# Redesigning an antibody Fv against a rhodanese-like protein

The target was a rhodanese-like domain-containing protein from a Pseudobdellovibrionaceae bacterium.

Target (residues unprefixed): MTSDFSLREIGGFQFENLIRNRIPFLLFNLGADTKGLFPSYHQGHLERQTIQGSQDEAVIKIREAAAPAEQAIVLLSQDGRSCELVATQLEEAGYTNVYWVKGGMNSLRQEITGG

Starting Fv (heavy chain H:, light chain L:, each numbered sequentially): VH: QVQLLQSGAELVRPGASVTLSCKASGYTDSEDFGHWVKQTPVRGLDWIGAFDGEWDITASNQKVKGRAILTADKSSSTAYMELRSLTSEDSAVYYCTRAEYDEEGFVWGTGTTVTVSS VL: DVLMTQTPLSLPVSLGGQASISCRSSQSLSKNKGNADPEWYLQKPGQSPKLLIYKGPGRLSGVPDRFSGSGSGTDFTLKISRVETEDLGVYYCFQSRRYQLTFGGGTKLEIK

Predicted structure:
């Protein structure tokens, strides 16, 4: 299954639905600015799902949060870079349900707010 | 407004399975998301799981992992929960719920009472 | 799991009186900048739960200002001033942090 990585990228529609429908997931934010992305009620939910950290901190902080192996984890950076590497590190650490936002916050903000 | 209409009451034997349904009616921007919540007098509300029928993202409570199967049928706007290997501790009212983007909080279904006989 | 412990389980009050409901989490909810507060739901007899409070003083539209939420860390409180008959029912605190959703055990608000 050599092409499965494209199935792990999510866009603005999928991300918005995770927040809108209160789907439990863990957001690991690699330094992106998430302020003002959603109305107050939904923005609060987004913030409650978020762990902040650097690339090197992802495995450690997610383990400290005691996330189960099947926990849906979404990676977010400002421009989408580094997410695939961090996802690989998490998969090697035993996490089986890892995604990232294609194009990072730059793309996500355009898709959700229209620019 | 979205309304969530749930299947009728169930009386089942220990060890059996039950499938509960939840049909969304009315206008909605998204038809494939939702949650299942268990309610008993002793424990109150317990979240069971959530489903996303569009992208195959699901989550469930560790207490029911492996016994609860959450699915959805987009064409009929119906979500399902199959709960297997029932015991008396599964006797409860089960709600489906959905969050709508332009609403704060959840829309709740009518509830389905499941009674597991002793 | 993040456990949510509510006290008291039953809270008798006089009409016009005050009520205070406590919710304690097994883990700190204060990892986000100012958005750590649990949500509060009311389930009136024969009805589904309805959201009242999110983000501390952030009441939903149509919720009277006599309802207020407060707290931080692991300790949270819902206060109701001037209790009315429409306020009766079971109150639940609720958290939706990270990978799980957890309700408290409920507090039944009832008239003395």
């Amino acid at each position: 299954m050599t092409s499965d990585f494209s199935l792990r990228e999510i866009g603005g529609f999928q991300f918005e639905n995770l927040i809108r429908n209160r789907i439990p997931f863990l957001l690991f934010n690699l330094g992106a600015d998430t302020k003002g992305l959603f109305p107050s009620y939904h923005q609060g939910h987004l913030e409650r799902q978020t762990i902040q950290g650097s690339q090197d901190e992802a495995v450690i902080k997610i383990r400290e949060a005691a996330a189960p192996a099947e926990q849906a984890i979404v990676l977010l950076s400002q421009d989408g870079r580094s997410c695939e590497l961090v996802a690989t590190q998490l998969e090697e650490a035993g996490y089986t349900n890892v995604y990232w936002v294609k194009g990072g916050m730059n793309s996500l903000r355009q898709e959700i707010t229209g620019g | 407004q979205v309304q969530l209409l749930q299947s009728g009451a169930e009386l089942v034997r220990p060890g059996a399975s039950v499938t509960l349904s939840c049909k969304a009616s009315g206008y909605t921007d998204s038809e494939d998301f939702g949650h299942w919540v268990k309610q008993t007098p002793v424990r109150g509300l317990d979240w069971i799981g959530a489903f996303d029928g569009e992208w195959d993202i699901t989550a469930s409570n560790q207490k029911v992992k492996g016994r609860a199967i959450l699915t959805a049928d987009k064409s009929s706007s119906t979500a399902y929960m199959e709960l297997r290997s029932l015991t008396s501790e599964d006797s409860a009212v089960y709600y489906c719920t959905r969050a709508e983007y332009d609403e704060e909080g959840f829309v709740w279904g009518t509830g389905t009472t499941v009674t597991v006989s002793s | 799991d993040v456990l949510m412990t509510q006290t008291p389980l039953s809270l008798p009050v006089s009409l016009g009186g005050q009520a205070s409901i406590s919710c304690r989490s097994s883990q700190s909810l204060s990892k986000n900048k100012g958005n750590a507060d649990p949500e509060w739901y009311l389930q009136k007899p024969g009805q589904s739960p309805k959201l009242l409070i999110y983000k501390g003083p952030g009441r939903l539209s149509g919720v009277p200002d006599r309802f207020s939420g407060s707290g931080s860390g692991t300790d949270f409180t819902l206060k109701i001033s001037r209790v009315e008959t429409e306020d009766l029912g079971v109150y639940y605190c609720f958290q939706s942090r990270r990978y799980q959703l957890t309700f408290g055990g409920g507090t039944k608000l009832e008239i003395k």

Every structure and outcome here reflects a computed view of the interface, not a laboratory measurement.

## Step 1: L:K33→Y and L:S96→D

The binder with L:K33→Y and L:S96→D was predicted to far outbind the starting design, and both replacements were kept. L:S96 had hydrogen-bonded to target residues R22, H45 and R48. Aspartate retained the H45 bond and formed salt bridges with both arginines, while L:Y33 only grazed E47. Charge pairing seems the likelier explanation, though neither replacement was tested alone.

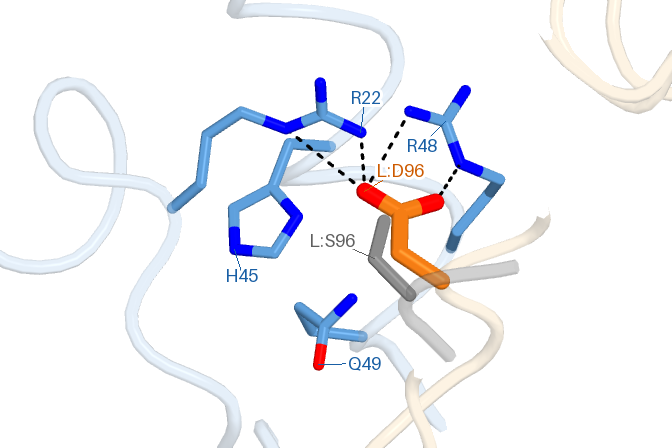
L:S96→D beside R22, H45, R48 and Q49, with the old side chain gray, the new orange and target residues blue. Here and below, any dashes link polar atoms that lie close in one sampled model; the text counts only contacts that most of the models share.

## Step 2: H:I57→T, L:E39→L, L:Y99→I and L:L101→F

Against the target, this variant was predicted to perform far worse than the best design so far. It could not be placed reliably, leaving only the old contacts to interpret. Leucine could not reproduce L:E39's salt bridge to R22, and the other replacements may have disturbed packing on P24, L26 and A72.

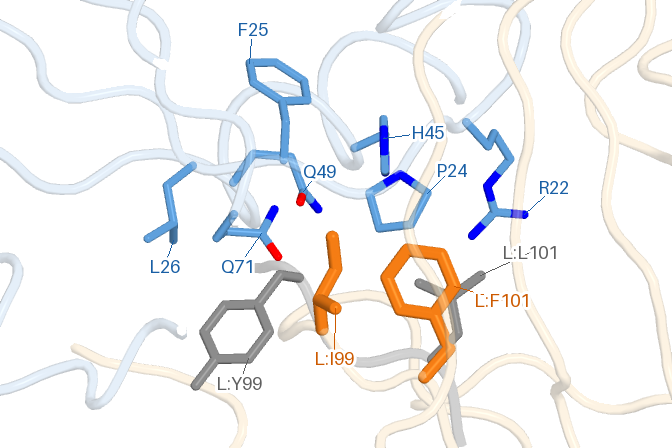
L:Y99→I and L:L101→F superimposed on the earlier pose, near P24, L26 and Q71.

## Step 3: L:Y33→E and L:F94→L

Under L:Y33→E and L:F94→L, predicted affinity hardly moved, and the pair was not kept. The two rings had only brushed E47 and R22, respectively, and their successors made no lasting contact. Apparently there was little to lose.

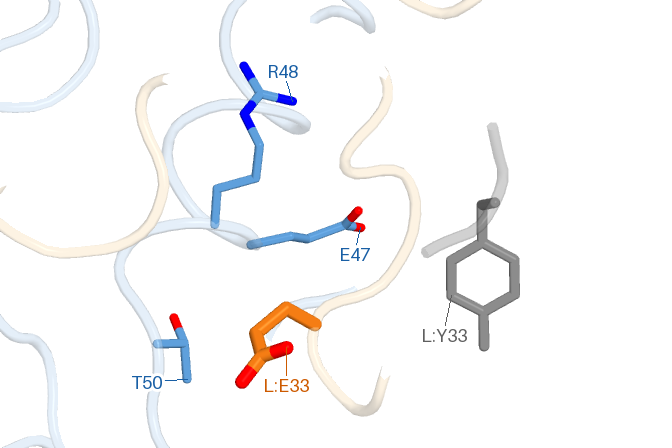
L:Y33→E near E47, R48 and T50, with the old binder superimposed on the new pose.

## Step 4: H:G105→S and L:F94→Y

The binder with H:G105→S and L:F94→Y fell far short of the best design so far in the prediction. Neither new residue held onto the target, and Y41 lost its hydrogen bond to the H:G105 backbone, along with its contacts to H:E104 and L:E39. Added bulk at either position may have unsettled the site around Y41.

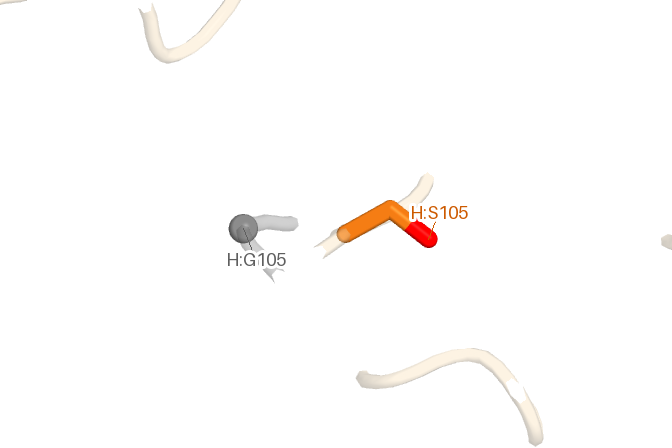
H:G105→S, with the old binder superimposed on the new pose and no target residue close enough to draw.

## Step 5: L:D96→E and L:L101→K

The L:D96→E, L:L101→K variant was predicted to perform worse than the best design so far. Glutamate kept the salt bridge to R22 but lost the one to R48, suggesting that side-chain length mattered as well as charge. L:K101 still lay against P24 and added a hydrogen bond to the R22 backbone, though placing a charge there may have been costly.

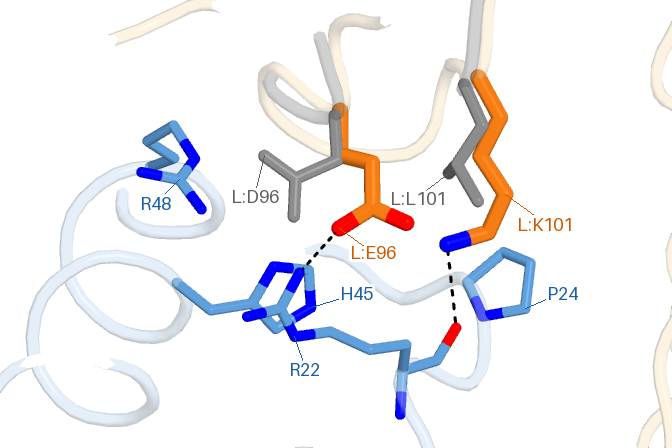
L:D96→E and L:L101→K with R22, P24, H45 and R48.

## Step 6: H:A99→G, H:G105→L, L:F94→Y and L:R98→Q

Under these replacements, predicted affinity dropped sharply, and no reliable binding geometry emerged. Previously H:A99 had rested on N21, the H:G105 backbone had bonded to Y41, and L:R98 had lain across L26, Q49 and I51. With several patches altered together, the cause remained unclear.

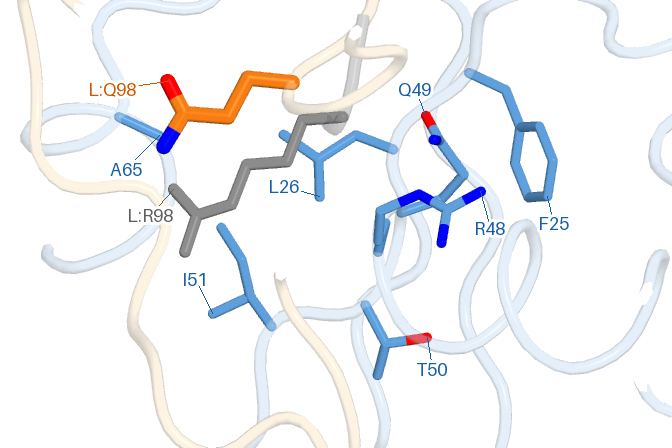
L:R98→Q near L26, R48, Q49 and I51.

## Step 7: H:A99→Y and H:E104→F

The binder with H:A99→Y and H:E104→F was predicted to outbind the best design so far and took its place. Alanine had reached only N21, whereas H:Y99 also covered R22 and H42, hydrogen-bonding to the latter. H:F104 kept glutamate's contact with Y41 and added H42. Broader aromatic packing plausibly outweighed the losses, which included H:G105's backbone bond to Y41.

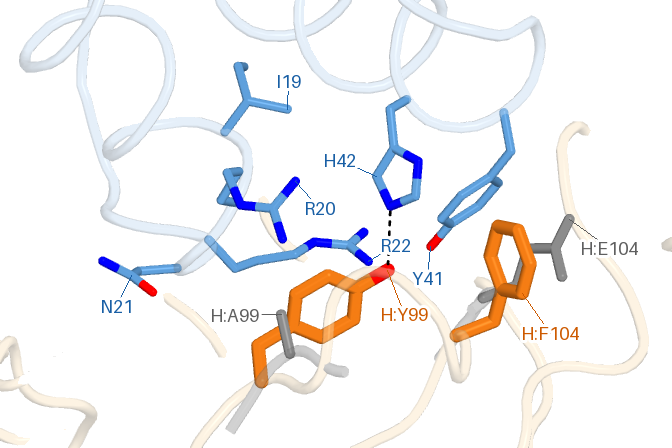
H:A99→Y and H:E104→F with N21, R22, Y41 and H42.

## Step 8: H:W55→T, L:R97→L, L:Y99→Q and L:L101→P

This variant performed far worse in the prediction than the best design so far, and it docked differently. H:W55 had contacted I10, Q14 and target Y99, but H:T55 sat against G44 and R48. The new light-chain residues made glancing contacts at most. Proline may have distorted CDR-L3 where leucine had met P24, but the shifted pose obscured individual effects.

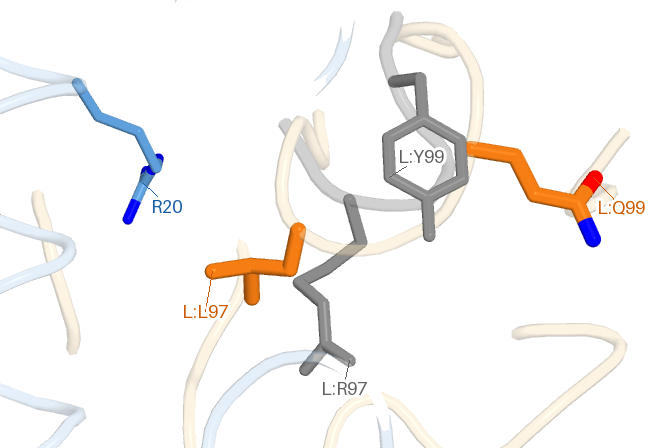
L:Y99→Q and L:R97→L with R20, the old binder superimposed on the new pose.

## Step 9: H:Y99→H, H:Y101→V, L:N35→I and L:Q100→V

With these replacements, computed affinity fell steeply. Both heavy-chain tyrosines had leaned on H42, and neither successor did, although H:H99 found hydrogen bonds to Y41 and the R20 backbone. H:F104 lost H42 too. The light-chain positions had offered little contact, so uncovering H42 seems the likeliest cause.

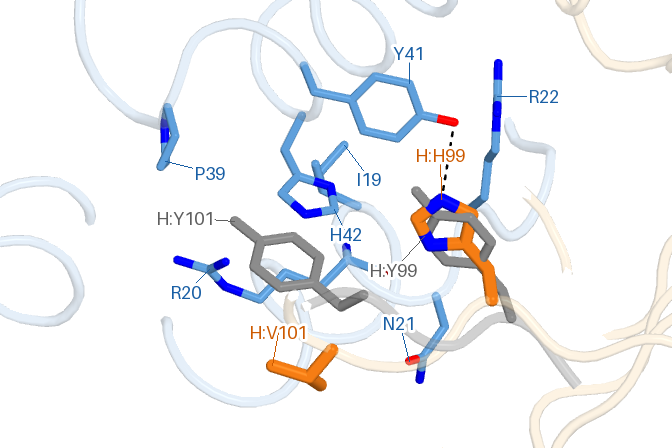
H:Y99→H and H:Y101→V among R20, N21, Y41 and H42.

## Step 10: L:D96→S and L:L101→F

The binder with L:D96→S and L:L101→F was predicted to underperform the best design so far by a wide margin. Serine reduced the salt bridges with R22 and R48 to hydrogen bonds, while phenylalanine kept P24 and added R22. This supported a need for negative charge here, though crowding by the ring could also have contributed.

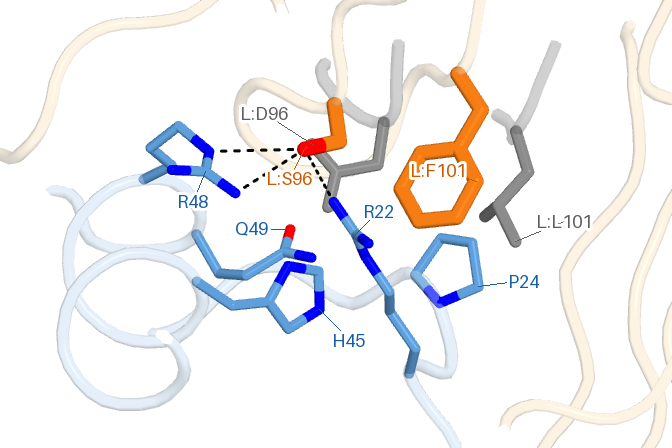
L:D96→S and L:L101→F beside R22, P24 and R48.

## Step 11: L:Y33→T, L:Y54→G, L:Y99→I and L:L101→I

Against the target, this variant was predicted to fare far worse than the best design so far, and its placement was uncertain. L:Y54 had contacted Y41, L:Y99 the patch around L26 and Q71, and L:L101 P24. Removing the rings and reshaping the leucine probably sacrificed too much packing.

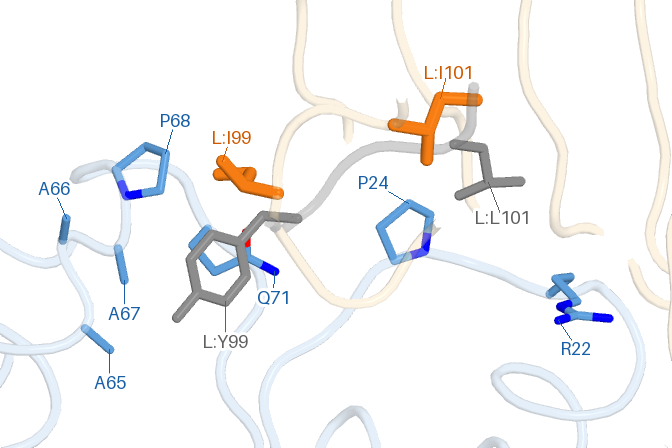
L:Y99→I and L:L101→I superimposed on the earlier pose, near P24, A67 and Q71.

## Step 12: H:F106→Y and L:E39→Y

Under H:F106→Y and L:E39→Y, modelled affinity moved far downward, with no trustworthy pose. H:F106 had rested on R22, and L:E39 had formed salt bridges with R22 and R48. Two bulkier residues and one fewer carboxylate may have left R22 crowded and its charge poorly balanced.

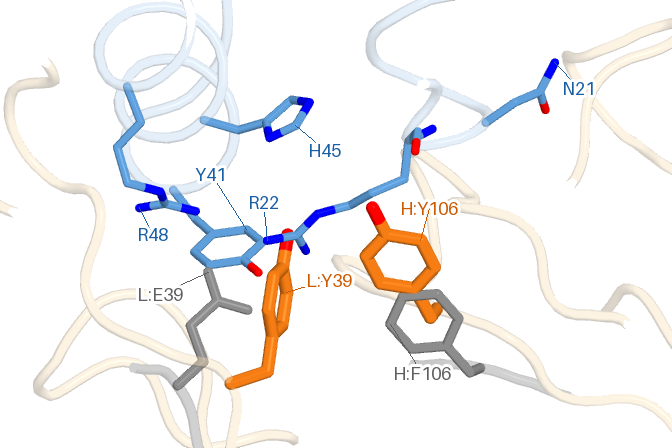
L:E39→Y and H:F106→Y superimposed on the earlier pose, near R22, Y41 and R48.

## Step 13: H:F33→G, L:K31→D, L:D37→H and L:R97→L

The binder with these replacements was predicted to outbind the best design so far, and all four were carried forward. Unlike the lysine, L:D31 engaged R48, forming a salt bridge. L:L97 kept the packing on R48 and added a backbone hydrogen bond to Q49. The other two positions made little or no contact before or after. Less positive charge near R48 plausibly helped, even though L:E39 lost its bridge to R22.

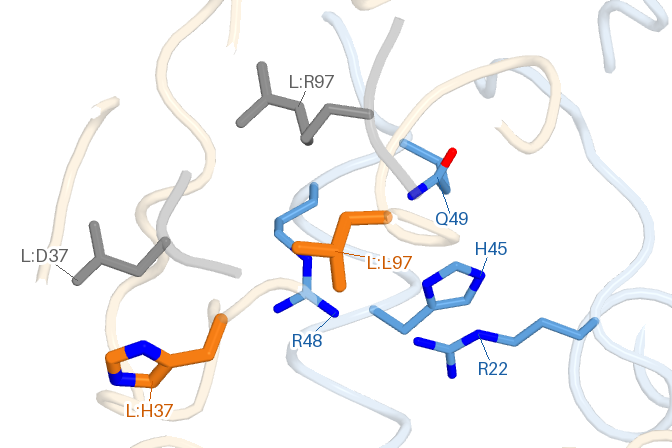
L:R97→L and L:D37→H with R22, H45, R48 and Q49.

## Step 14: L:L29→I and L:S30→I

The L:L29→I, L:S30→I variant was predicted to perform worse than the best design so far. Both positions lost their faint contact with R48, and neighbouring L:D31 lost its salt bridge, although other contacts appeared. Adjacent β-branched residues may have shifted CDR-L1.

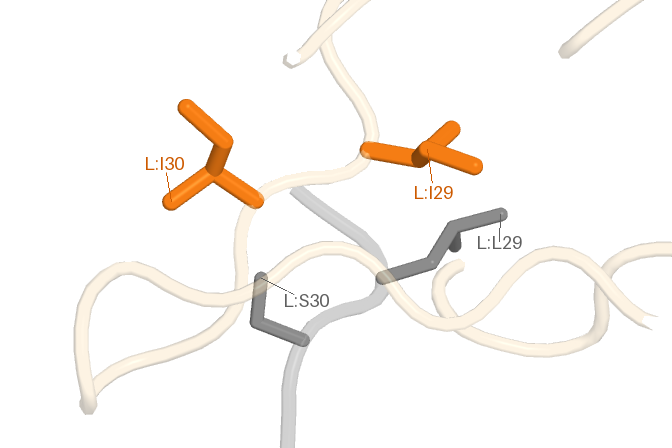
L:L29→I and L:S30→I, with no target residue close enough to draw.

## Step 15: H:W55→T, H:I57→L, L:R98→H and L:Y99→Q

Under these replacements, predicted affinity moved upward, and this became the best design so far. L:Q99 kept tyrosine's contact with L26 while hydrogen-bonding to Q49, Q71 and the F25 backbone, as suits an amide that both donates and accepts. L:H98 bonded to R48, whose backbone the arginine had held.

H:T55 retained Q14 and added I10 and a backbone bond to R8, while H:L57 added A72 to L18 and target Y99. Either chain could have supplied the gain. H:W55→T and L:Y99→Q had also appeared in step 8, so that loss probably reflected their company, particularly the proline.

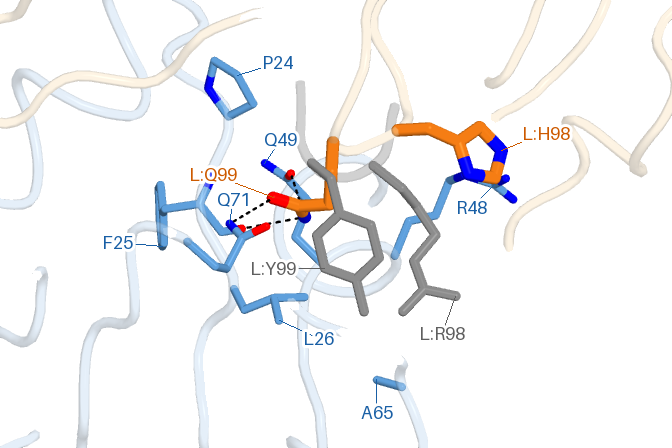
L:Y99→Q and L:R98→H among F25, L26, R48, Q49 and Q71.

## Step 16: H:Y99→S and L:K55→E

The binder with H:Y99→S and L:K55→E was predicted to underperform the best design so far. Serine kept N21 but no longer reached R22 or H42, and H:Y101 lost its backbone bond to H42. L:E55 touched Y41 as lysine had, making the missing ring the likelier cause.

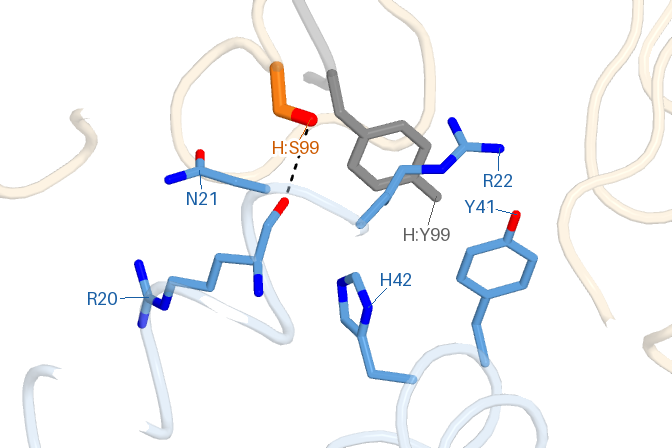
H:Y99→S beside N21, R22, Y41 and H42.

## The final design and what the target wants

The best design overall came from step 15 and included the replacements from steps 1, 7 and 13. It was predicted to bind far better than the start, with a confidently modelled interface.

Final Fv: VH: QVQLLQSGAELVRPGASVTLSCKASGYTDSEDGGHWVKQTPVRGLDWIGAFDGETDLTASNQKVKGRAILTADKSSSTAYMELRSLTSEDSAVYYCTRYEYDEFGFVWGTGTTVTVSS VL: DVLMTQTPLSLPVSLGGQASISCRSSQSLSDNYGNAHPEWYLQKPGQSPKLLIYKGPGRLSGVPDRFSGSGSGTDFTLKISRVETEDLGVYYCFQDLHQQLTFGGGTKLEIK

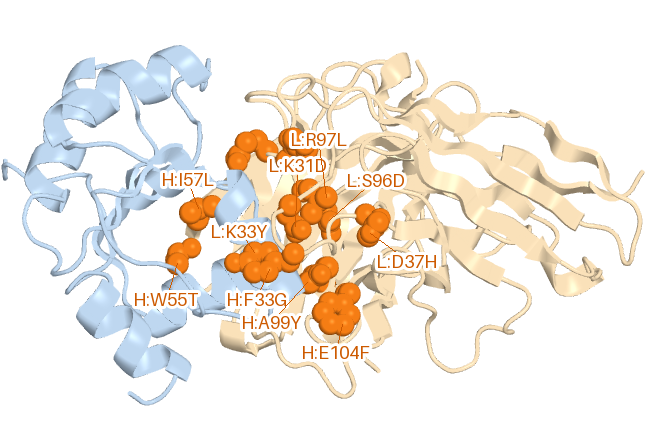
The final complex, with the target pale blue, the binder pale orange and side chains that differ from the start as orange spheres.

Because replacements always came in groups, preferences at single positions are inferences. The predictions favored a short acid, L:D96, facing R22, and less positive charge around R48, as with L:D31 and L:L97. They favored aromatics at H:Y99, H:Y101, H:F104 and H:F106, together covering R20 to R22, Y41 and H42. Alongside these, they favored leucines at H:L57 against L18 and L:L101 against P24, a hydrogen-bonding amide at L:Q99, and compact H:T55 near Q14.

The predictions argued against shrinking the CDR-H3 tyrosines, enlarging H:G105, or lengthening or neutralizing L:D96. Every variant that replaced L:L101 or L:E39 also fared worse, so both are best left alone, even though L:E39 was not among the final contacts.